Edits to a minibinder against a Cohnella acyl carrier protein

The starting design was a helical, 94-residue minibinder that lay against an acyl carrier protein from Cohnella, mainly through its first and fifth helices. The structures and binding effects described here were all computed, and none was measured.

Target sequence: MTHSDRNEIMKRLKAKIAELVDSPELAERLDVHGSIQEAGVDSILTINLLVYIEEAFDVTFCDEELDIDHFATVSQIADCIAGKKAVGAR

Starting design: SEEKRRRLFRVIRRIGKFILADERMIERFRKKLPDDEVFERILDVLEKFAEAGGDEAGISEEELEEAADLLIKVFEGFDKSARLFAALLRRVRQ

In silico complex, binder last:
Amino acid sequence: MTHSDRNEIMKRLKAKIAELVDSPELAERLDVHGSIQEAGVDSILTINLLVYIEEAFDVTFCDEELDIDHFATVSQIADCIAGKKAVGAR
Amino acid sequence: SEEKRRRLFRVIRRIGKFILADERMIERFRKKLPDDEVFERILDVLEKFAEAGGDEAGISEEELEEAADLLIKVFEGFDKSARLFAALLRRVRQ
């Protein structure tokens, strides 16, 4: 995985989160190491984000990946997406 | 189709897992839903799907469709975030 691939994934994630919480400024200002829950992504919005990710990046998450610790930050989510794309995705 | 049914099941199971782990969200449902019967019905559905097997074991097609209907109806009237989820369920069912 290249740094430019990871950066593009994070850019797309920030844009989607900004849309979901109706805060356009977050597309550029969201701290990729900060809690997305503190940015306004509650449990309901997390599901919408998850489905977006699976569709946009053609990846699938298993049950072990679906918890608060795995969906805490943009950086963490981007690493997970990048890892799935590198394996050949399911 | 069977693929759409599996996607619908997965979305409902996942919302159940996330909501049931979120005490603040459960409290929001308790305070804002019209009565205790609706609140308990929602919790029962979420618990059933969150604990179901990954291949839909123990969930009939009829139960799946009834759960989707209930969740859409309740979430559509809840708040903006919930309306987005109701729209997602409608799209997955198409």
């Amino acid at each position: 995985m290249t740094h430019s691939d990871r950066n593009e994934i994070m850019k797309r994630l920030k844009a989607k989160i900004a849309e979901l919480v109706d805060s356009p400024e977050l597309a550029e200002r969201l701290d990729v190491h900060g809690s997305i829950q503190e940015a306004g992504v509650d449990s309901i919005l997390t599901i919408n984000l998850l489905v977006y990710i699976e569709e946009a990046f053609d990846v699938t998450f298993c049950d072990e990946e679906l918890d608060i610790d795995h969906f805490a930050t943009v950086s963490q989510i981007a690493d997970c997406i990048a890892g799935k794309k590198a394996v050949g995705a399911r | 189709s069977e693929e759409k049914r599996r996607r619908l099941f997965r979305v409902i199971r996942r919302i159940g897992k996330f909501i049931l782990a979120d005490e603040r969200m459960i409290e929001r449902f308790r305070k804002k839903l019209p009565d205790d019967e609706v609140f308990e019905r929602i919790l029962d559905v979420l618990e059933k799907f969150a604990e179901a097997g990954g291949d839909e074991a123990g969930i009939s097609e009829e139960e799946l469709e009834e759960a989707a209907d209930l969740l859409i109806k309740v979430f559509e009237g809840f708040d903006k975030s919930a309306r987005l989820f109701a729209a997602l369920l409608r799209r997955v069912r198409q």

The binder's Ile15, Phe18, Met25, Phe85 and Leu88 covered a hydrophobic patch around the target's Ile44, Ile47, Val51 and Leu66. Beside it, binder arginines 7, 10, 13, 14 and 91 formed salt bridges with the target's Glu54, Glu55 and Asp63. Each design was made from, and compared with, the best one so far, called the parent.

The first design changed phenylalanine 75 to tryptophan and leucine 84 to valine, and was expected to be a much weaker binder. Phe75 had only grazed target Ile44, and Leu84 had lain lightly against target Leu20, Leu45 and Asn48. The variant had no reliable placement on the target, and neither edit could be blamed alone.

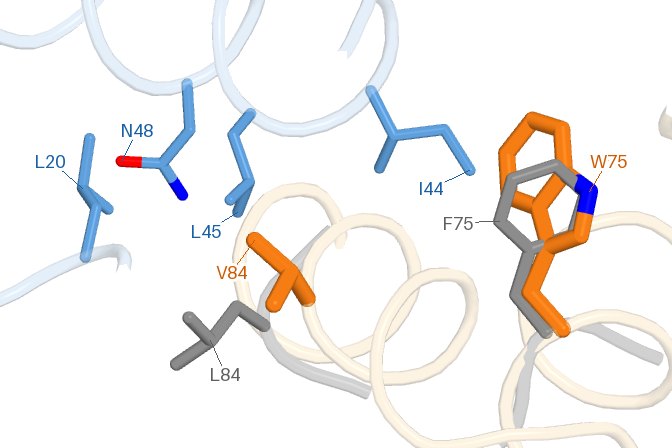
Binder Trp75 and Val84 with target Leu20, Ile44, Leu45 and Asn48, with old side chains in gray, new ones in orange and the target's in blue. These views use one predicted model apiece and draw its polar contacts as dashes; a bond that most other predictions lack is treated as absent in the text.

Changing arginine 14 to phenylalanine made binding far less likely, by the model. The arginine had rested on target Leu50 and Leu66, paired with Glu54 and hydrogen-bonded to the Phe61 backbone. No convincing complex emerged, perhaps because a plain ring has no polar group to offer Glu54.

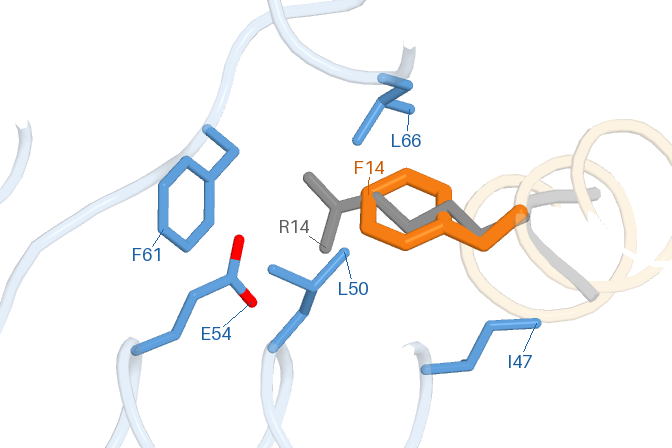
Arginine 14 to phenylalanine, with target Leu50, Glu54, Phe61 and Leu66.

With methionine 25 to leucine, predicted affinity was about the same. Leucine, in the second helix, kept the contact with target Ile44 and gave up the one with Asp42, which apparently mattered little. The parent was kept.

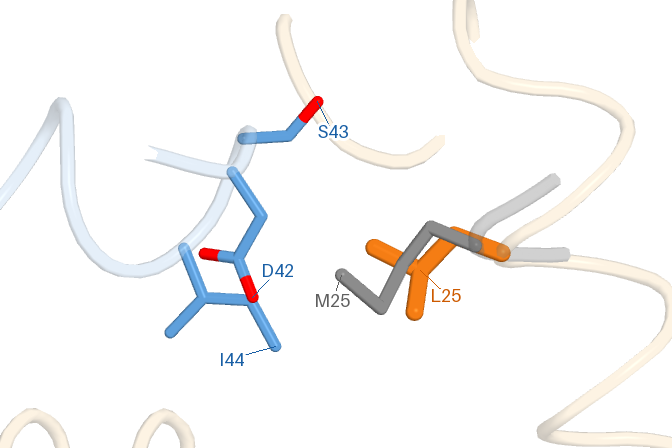
Methionine 25 to leucine, with target Asp42, Ser43 and Ile44.

The edit of arginine 7 to lysine came out ahead in the prediction, and this design became the parent. Lysine preserved the salt bridge to target Glu55, while binder Phe85 gained contact with target Ile44. A small shift in seating may have helped, since the local contact did not explain the gain.

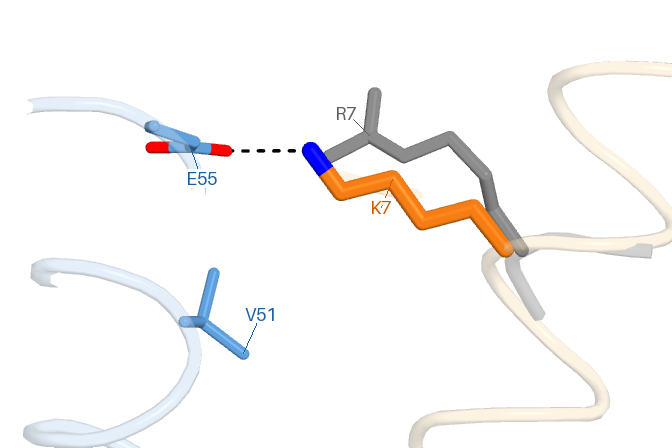
Arginine 7 to lysine, with target Val51 and Glu55.

Replacing phenylalanine 85 with methionine was predicted to diminish binding. Methionine still touched target Ile44 and Ile47, but binder Ile15 left Ile44, and the backbone hydrogen bond from binder Leu84 to target Asn48 disappeared. The rigid ring may have supported its neighbours better than a flexible chain could.

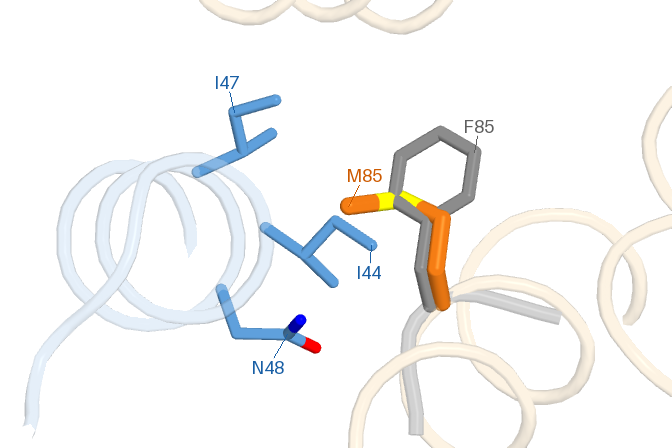
Phenylalanine 85 to methionine, with target Ile44, Ile47 and Asn48.

Next came phenylalanine 85 to tyrosine, for which predicted affinity was far lower. The model could not settle on a bound arrangement. The added hydroxyl probably found neither room nor a polar partner where the ring had met target Ile44 and Ile47.

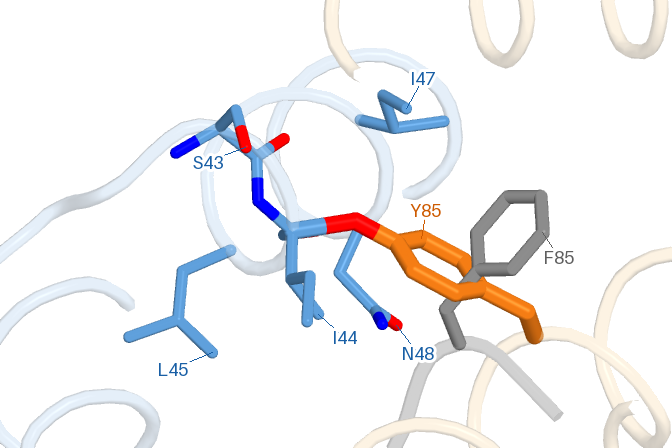
Phenylalanine 85 to tyrosine, with target Ile44, Ile47 and Asn48.

A design with arginine 91 changed to leucine fell far behind in the prediction. The salt bridge from the fifth helix to target Glu55 vanished, and leucine made no lasting contact in its place. This acidic edge seemed to call for a long, positive side chain.

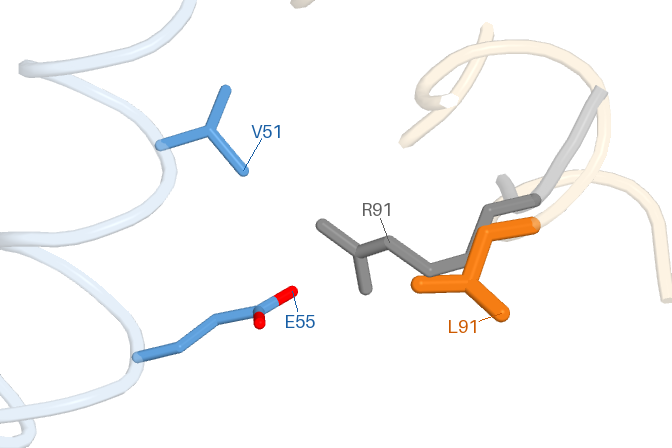
Arginine 91 to leucine, with target Val51 and Glu55.

Changing leucine 88 to isoleucine gave what was expected to be a much weaker binder. Both residues touched target Asn48 and Val51, but binder Ile19 lost target Ile44, and the hydrogen bonds from binder Ser81 and Leu84 to target Asp42 and Asn48 broke. Branching close to the backbone may have shifted the fifth helix.

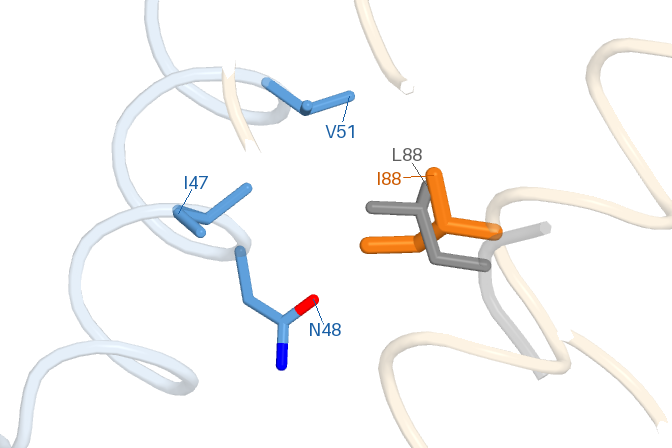
Leucine 88 to isoleucine, with target Ile47, Asn48 and Val51.

Together, aspartate 22 to glutamate and phenylalanine 85 to proline were predicted to diminish binding sharply. Glutamate, in a binder loop, kept the hydrogen bond to target Ser43 but no longer lay against it. Proline touched target Ile44 without reaching Ile47. Binder Ile15 and Ile19 also left Ile44, and binder Ser81 lost its bond to target Asp42. Proline disrupts helices and was the likelier cause, though it was not tested alone.

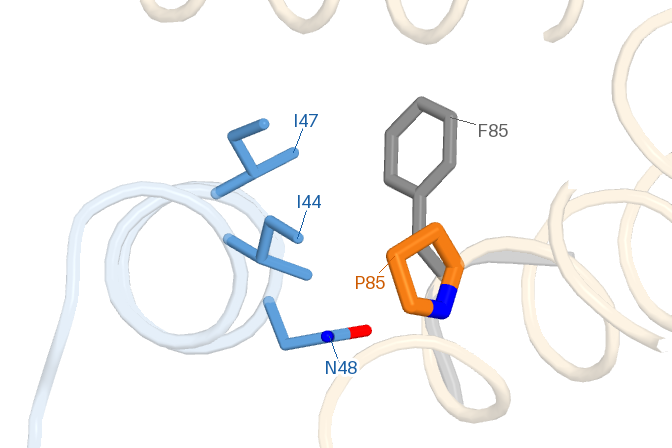
Phenylalanine 85 to proline, with target Ile44, Ile47 and Asn48.

The design pairing phenylalanine 18 to isoleucine with arginine 91 to glutamate was much less likely to bind, by the model. The ring had spanned target Thr46, Ile47 and Leu66, whereas isoleucine reached Ser43 and Ile47. Glu91 lost the bridge to target Glu55 and presumably repelled it. Binder Ile19 and Met25 also lost target Ile44 and Asp42, respectively. Either edit could have contributed.

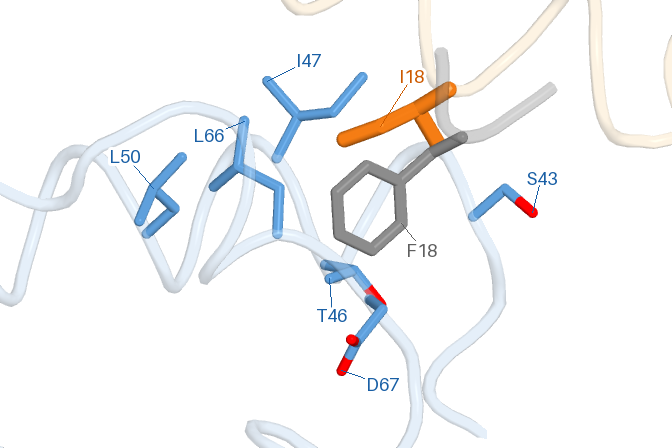
Phenylalanine 18 to isoleucine, with target Ser43, Thr46, Ile47 and Leu66.

Predicted affinity was far lower after isoleucine 15 was changed to aspartate. The isoleucine had nestled against target Ile44 and Ile47, and the variant found no dependable position. Burying a charge among those hydrocarbon side chains would probably be costly.

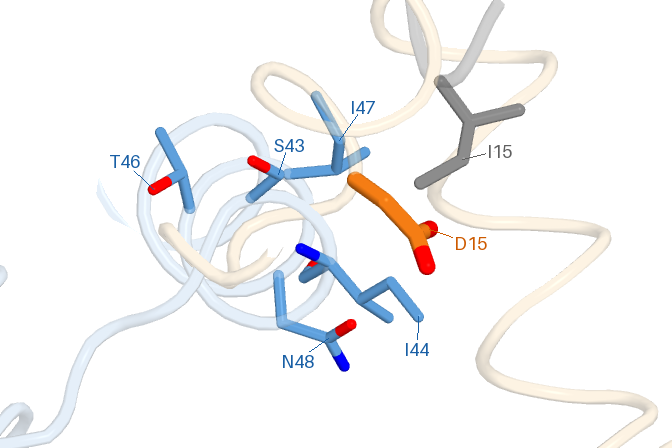
Isoleucine 15 to aspartate, laid onto the earlier design's pose, with target Ile44, Thr46 and Ile47.

Leucine 84 to tyrosine came out far behind in the prediction. The ring reached target Leu20, but the backbone hydrogen bond to Asn48 was gone, and binder Ile19 and Phe85 both came away from target Ile44. Its bulk may have pushed the binder off the hydrophobic patch.

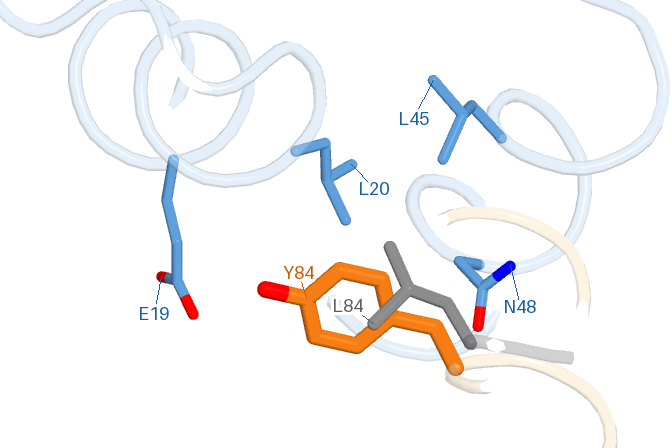
Leucine 84 to tyrosine, with target Leu20, Leu45 and Asn48.

With isoleucine 19 changed to histidine, the design was expected to be a far weaker binder. Ile19 had touched target Ile44, and without it the docking became uncertain. A polar ring was probably a poor partner for that nonpolar side chain.

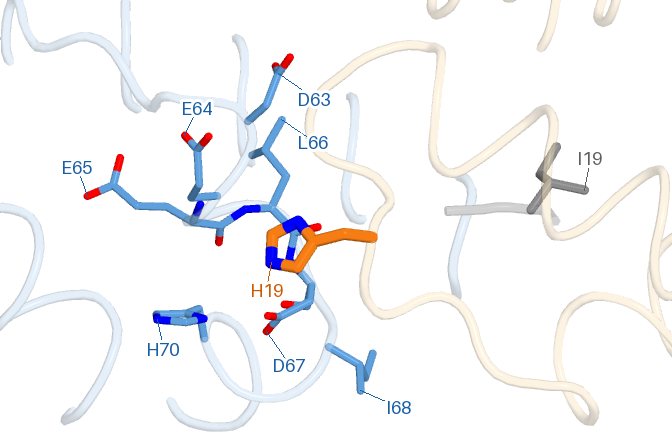
Isoleucine 19 to histidine, laid onto the earlier design's pose, with target Asp63, Leu66, Asp67 and Ile68.

The edit of leucine 84 to lysine was predicted to boost binding, and it was carried forward. Lysine kept the backbone hydrogen bond to target Asn48, lay along Leu20 and Leu45, and formed a salt bridge with the target's Asp22. A slender chain with a charged tip seemed to suit a site where leucines border an acid.

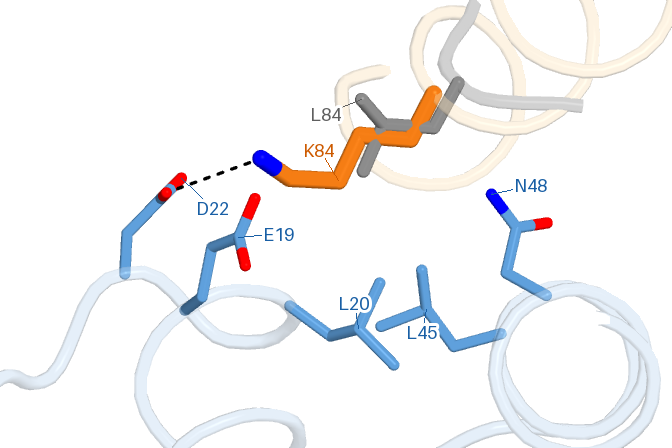
Leucine 84 to lysine, with target Leu20, Asp22, Leu45 and Asn48.

Changing serine 81 to glutamate made binding much less likely, by the model. Serine had hydrogen-bonded to target Asp42 and touched Ile44 and Leu45. Glutamate kept only Leu45, and binder Lys84 lifted off target Leu20 and Leu45. A larger, negative residue probably fitted poorly beside the acidic Asp42.

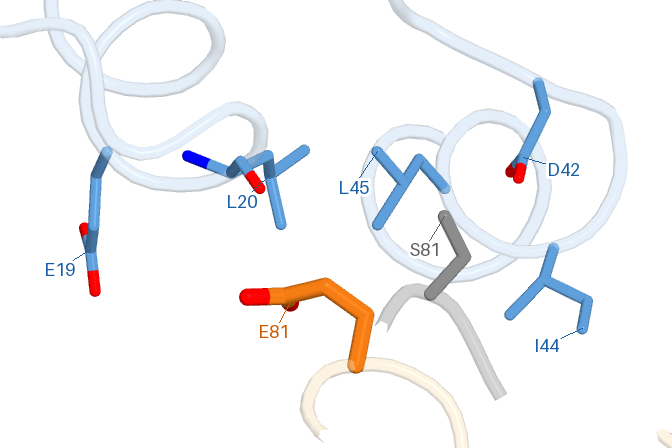
Serine 81 to glutamate, with target Leu20, Asp42, Ile44 and Leu45.

For lysine 7 to valine combined with alanine 82 to lysine, predicted affinity was much lower. Valine lost the bridge to target Glu55. Lys82 bridged to target Asp42 and pressed on Ile44, which alanine had scarcely reached. Binder Lys17 and Phe75 gained target Asp63 and Ile44, respectively, while binder Ser81 lost Ile44. The added contacts did not ensure a gain, and the effects of the two edits could not be separated.

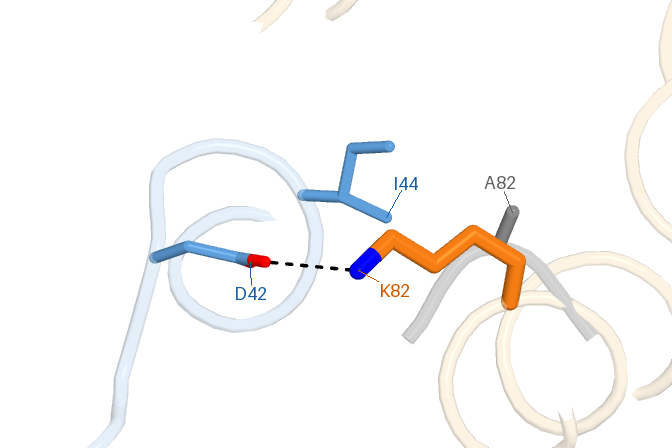
Alanine 82 to lysine, with target Asp42 and Ile44.

Arginine 14 to tyrosine, made together with isoleucine 19 to leucine, came out ahead in the prediction and was kept. Tyrosine gave up the salt bridge and the bond to the target's Phe61 backbone, but spread across target Ile47, Leu50, Val51, Glu54 and Leu66 and hydrogen-bonded to Glu54. Leu19 stayed on target Ile44. Binder Lys17 gained target Leu66, and binder Phe18 gained target Leu50 and Asp67. The hydroxyl may explain the contrast with phenylalanine at position 14, but the parents differed and neither edit was tested alone.

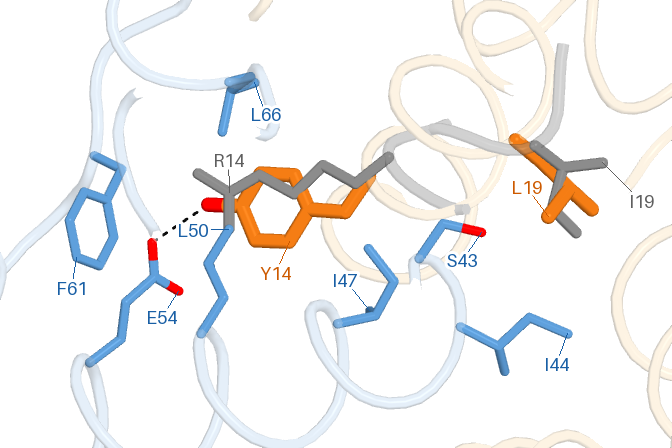
Arginine 14 to tyrosine and isoleucine 19 to leucine, with target Ile44, Ile47, Leu50, Glu54 and Leu66.

That design was the best overall, carrying Lys7, Tyr14, Leu19 and Lys84. Its interface was modelled with confidence, and it was expected to be a much stronger binder than the starting design.

Final design: SEEKRRKLFRVIRYIGKFLLADERMIERFRKKLPDDEVFERILDVLEKFAEAGGDEAGISEEELEEAADLLIKVFEGFDKSARKFAALLRRVRQ

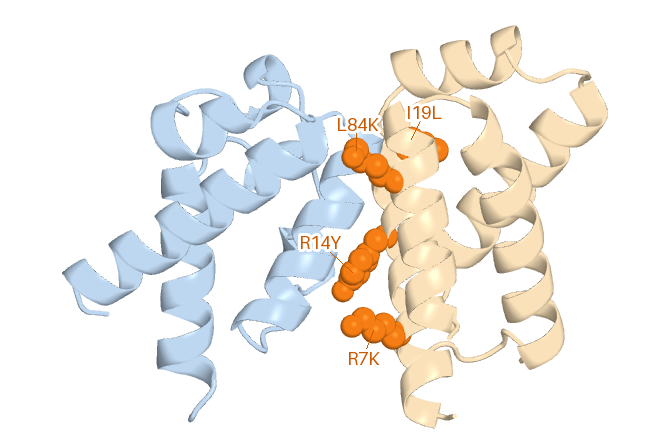
The whole final complex, with the target in pale blue, the binder in pale orange and the side chains that differ from the start as orange spheres.

The predictions favored a closely fitted hydrophobic centre. Binder Ile15, Phe18, Phe85, Leu88 and an aliphatic residue at 19 covered the target's Ile44, Ile47, Val51 and Leu66, while position 25 accepted methionine or leucine. At binder position 14, they favored a side chain that could both cover target Leu50 and offer Glu54 a polar group.

Around that centre, they favored positive residues facing the target's acids: lysine at binder position 7 and arginine at 91 for Glu55, and lysine at 84 for Asp22. Binder Arg10 and Arg13 kept their bridges to target Glu54 and Asp63 but were never varied. Position 81 did best with a small hydrogen-bonding residue beside target Asp42. The predictions argued against polar or charged groups at binder positions 15, 19 and 85, an acid at 81, a bulky ring at 84, branching near the backbone at 88, and giving up the salt bridges to target Glu55.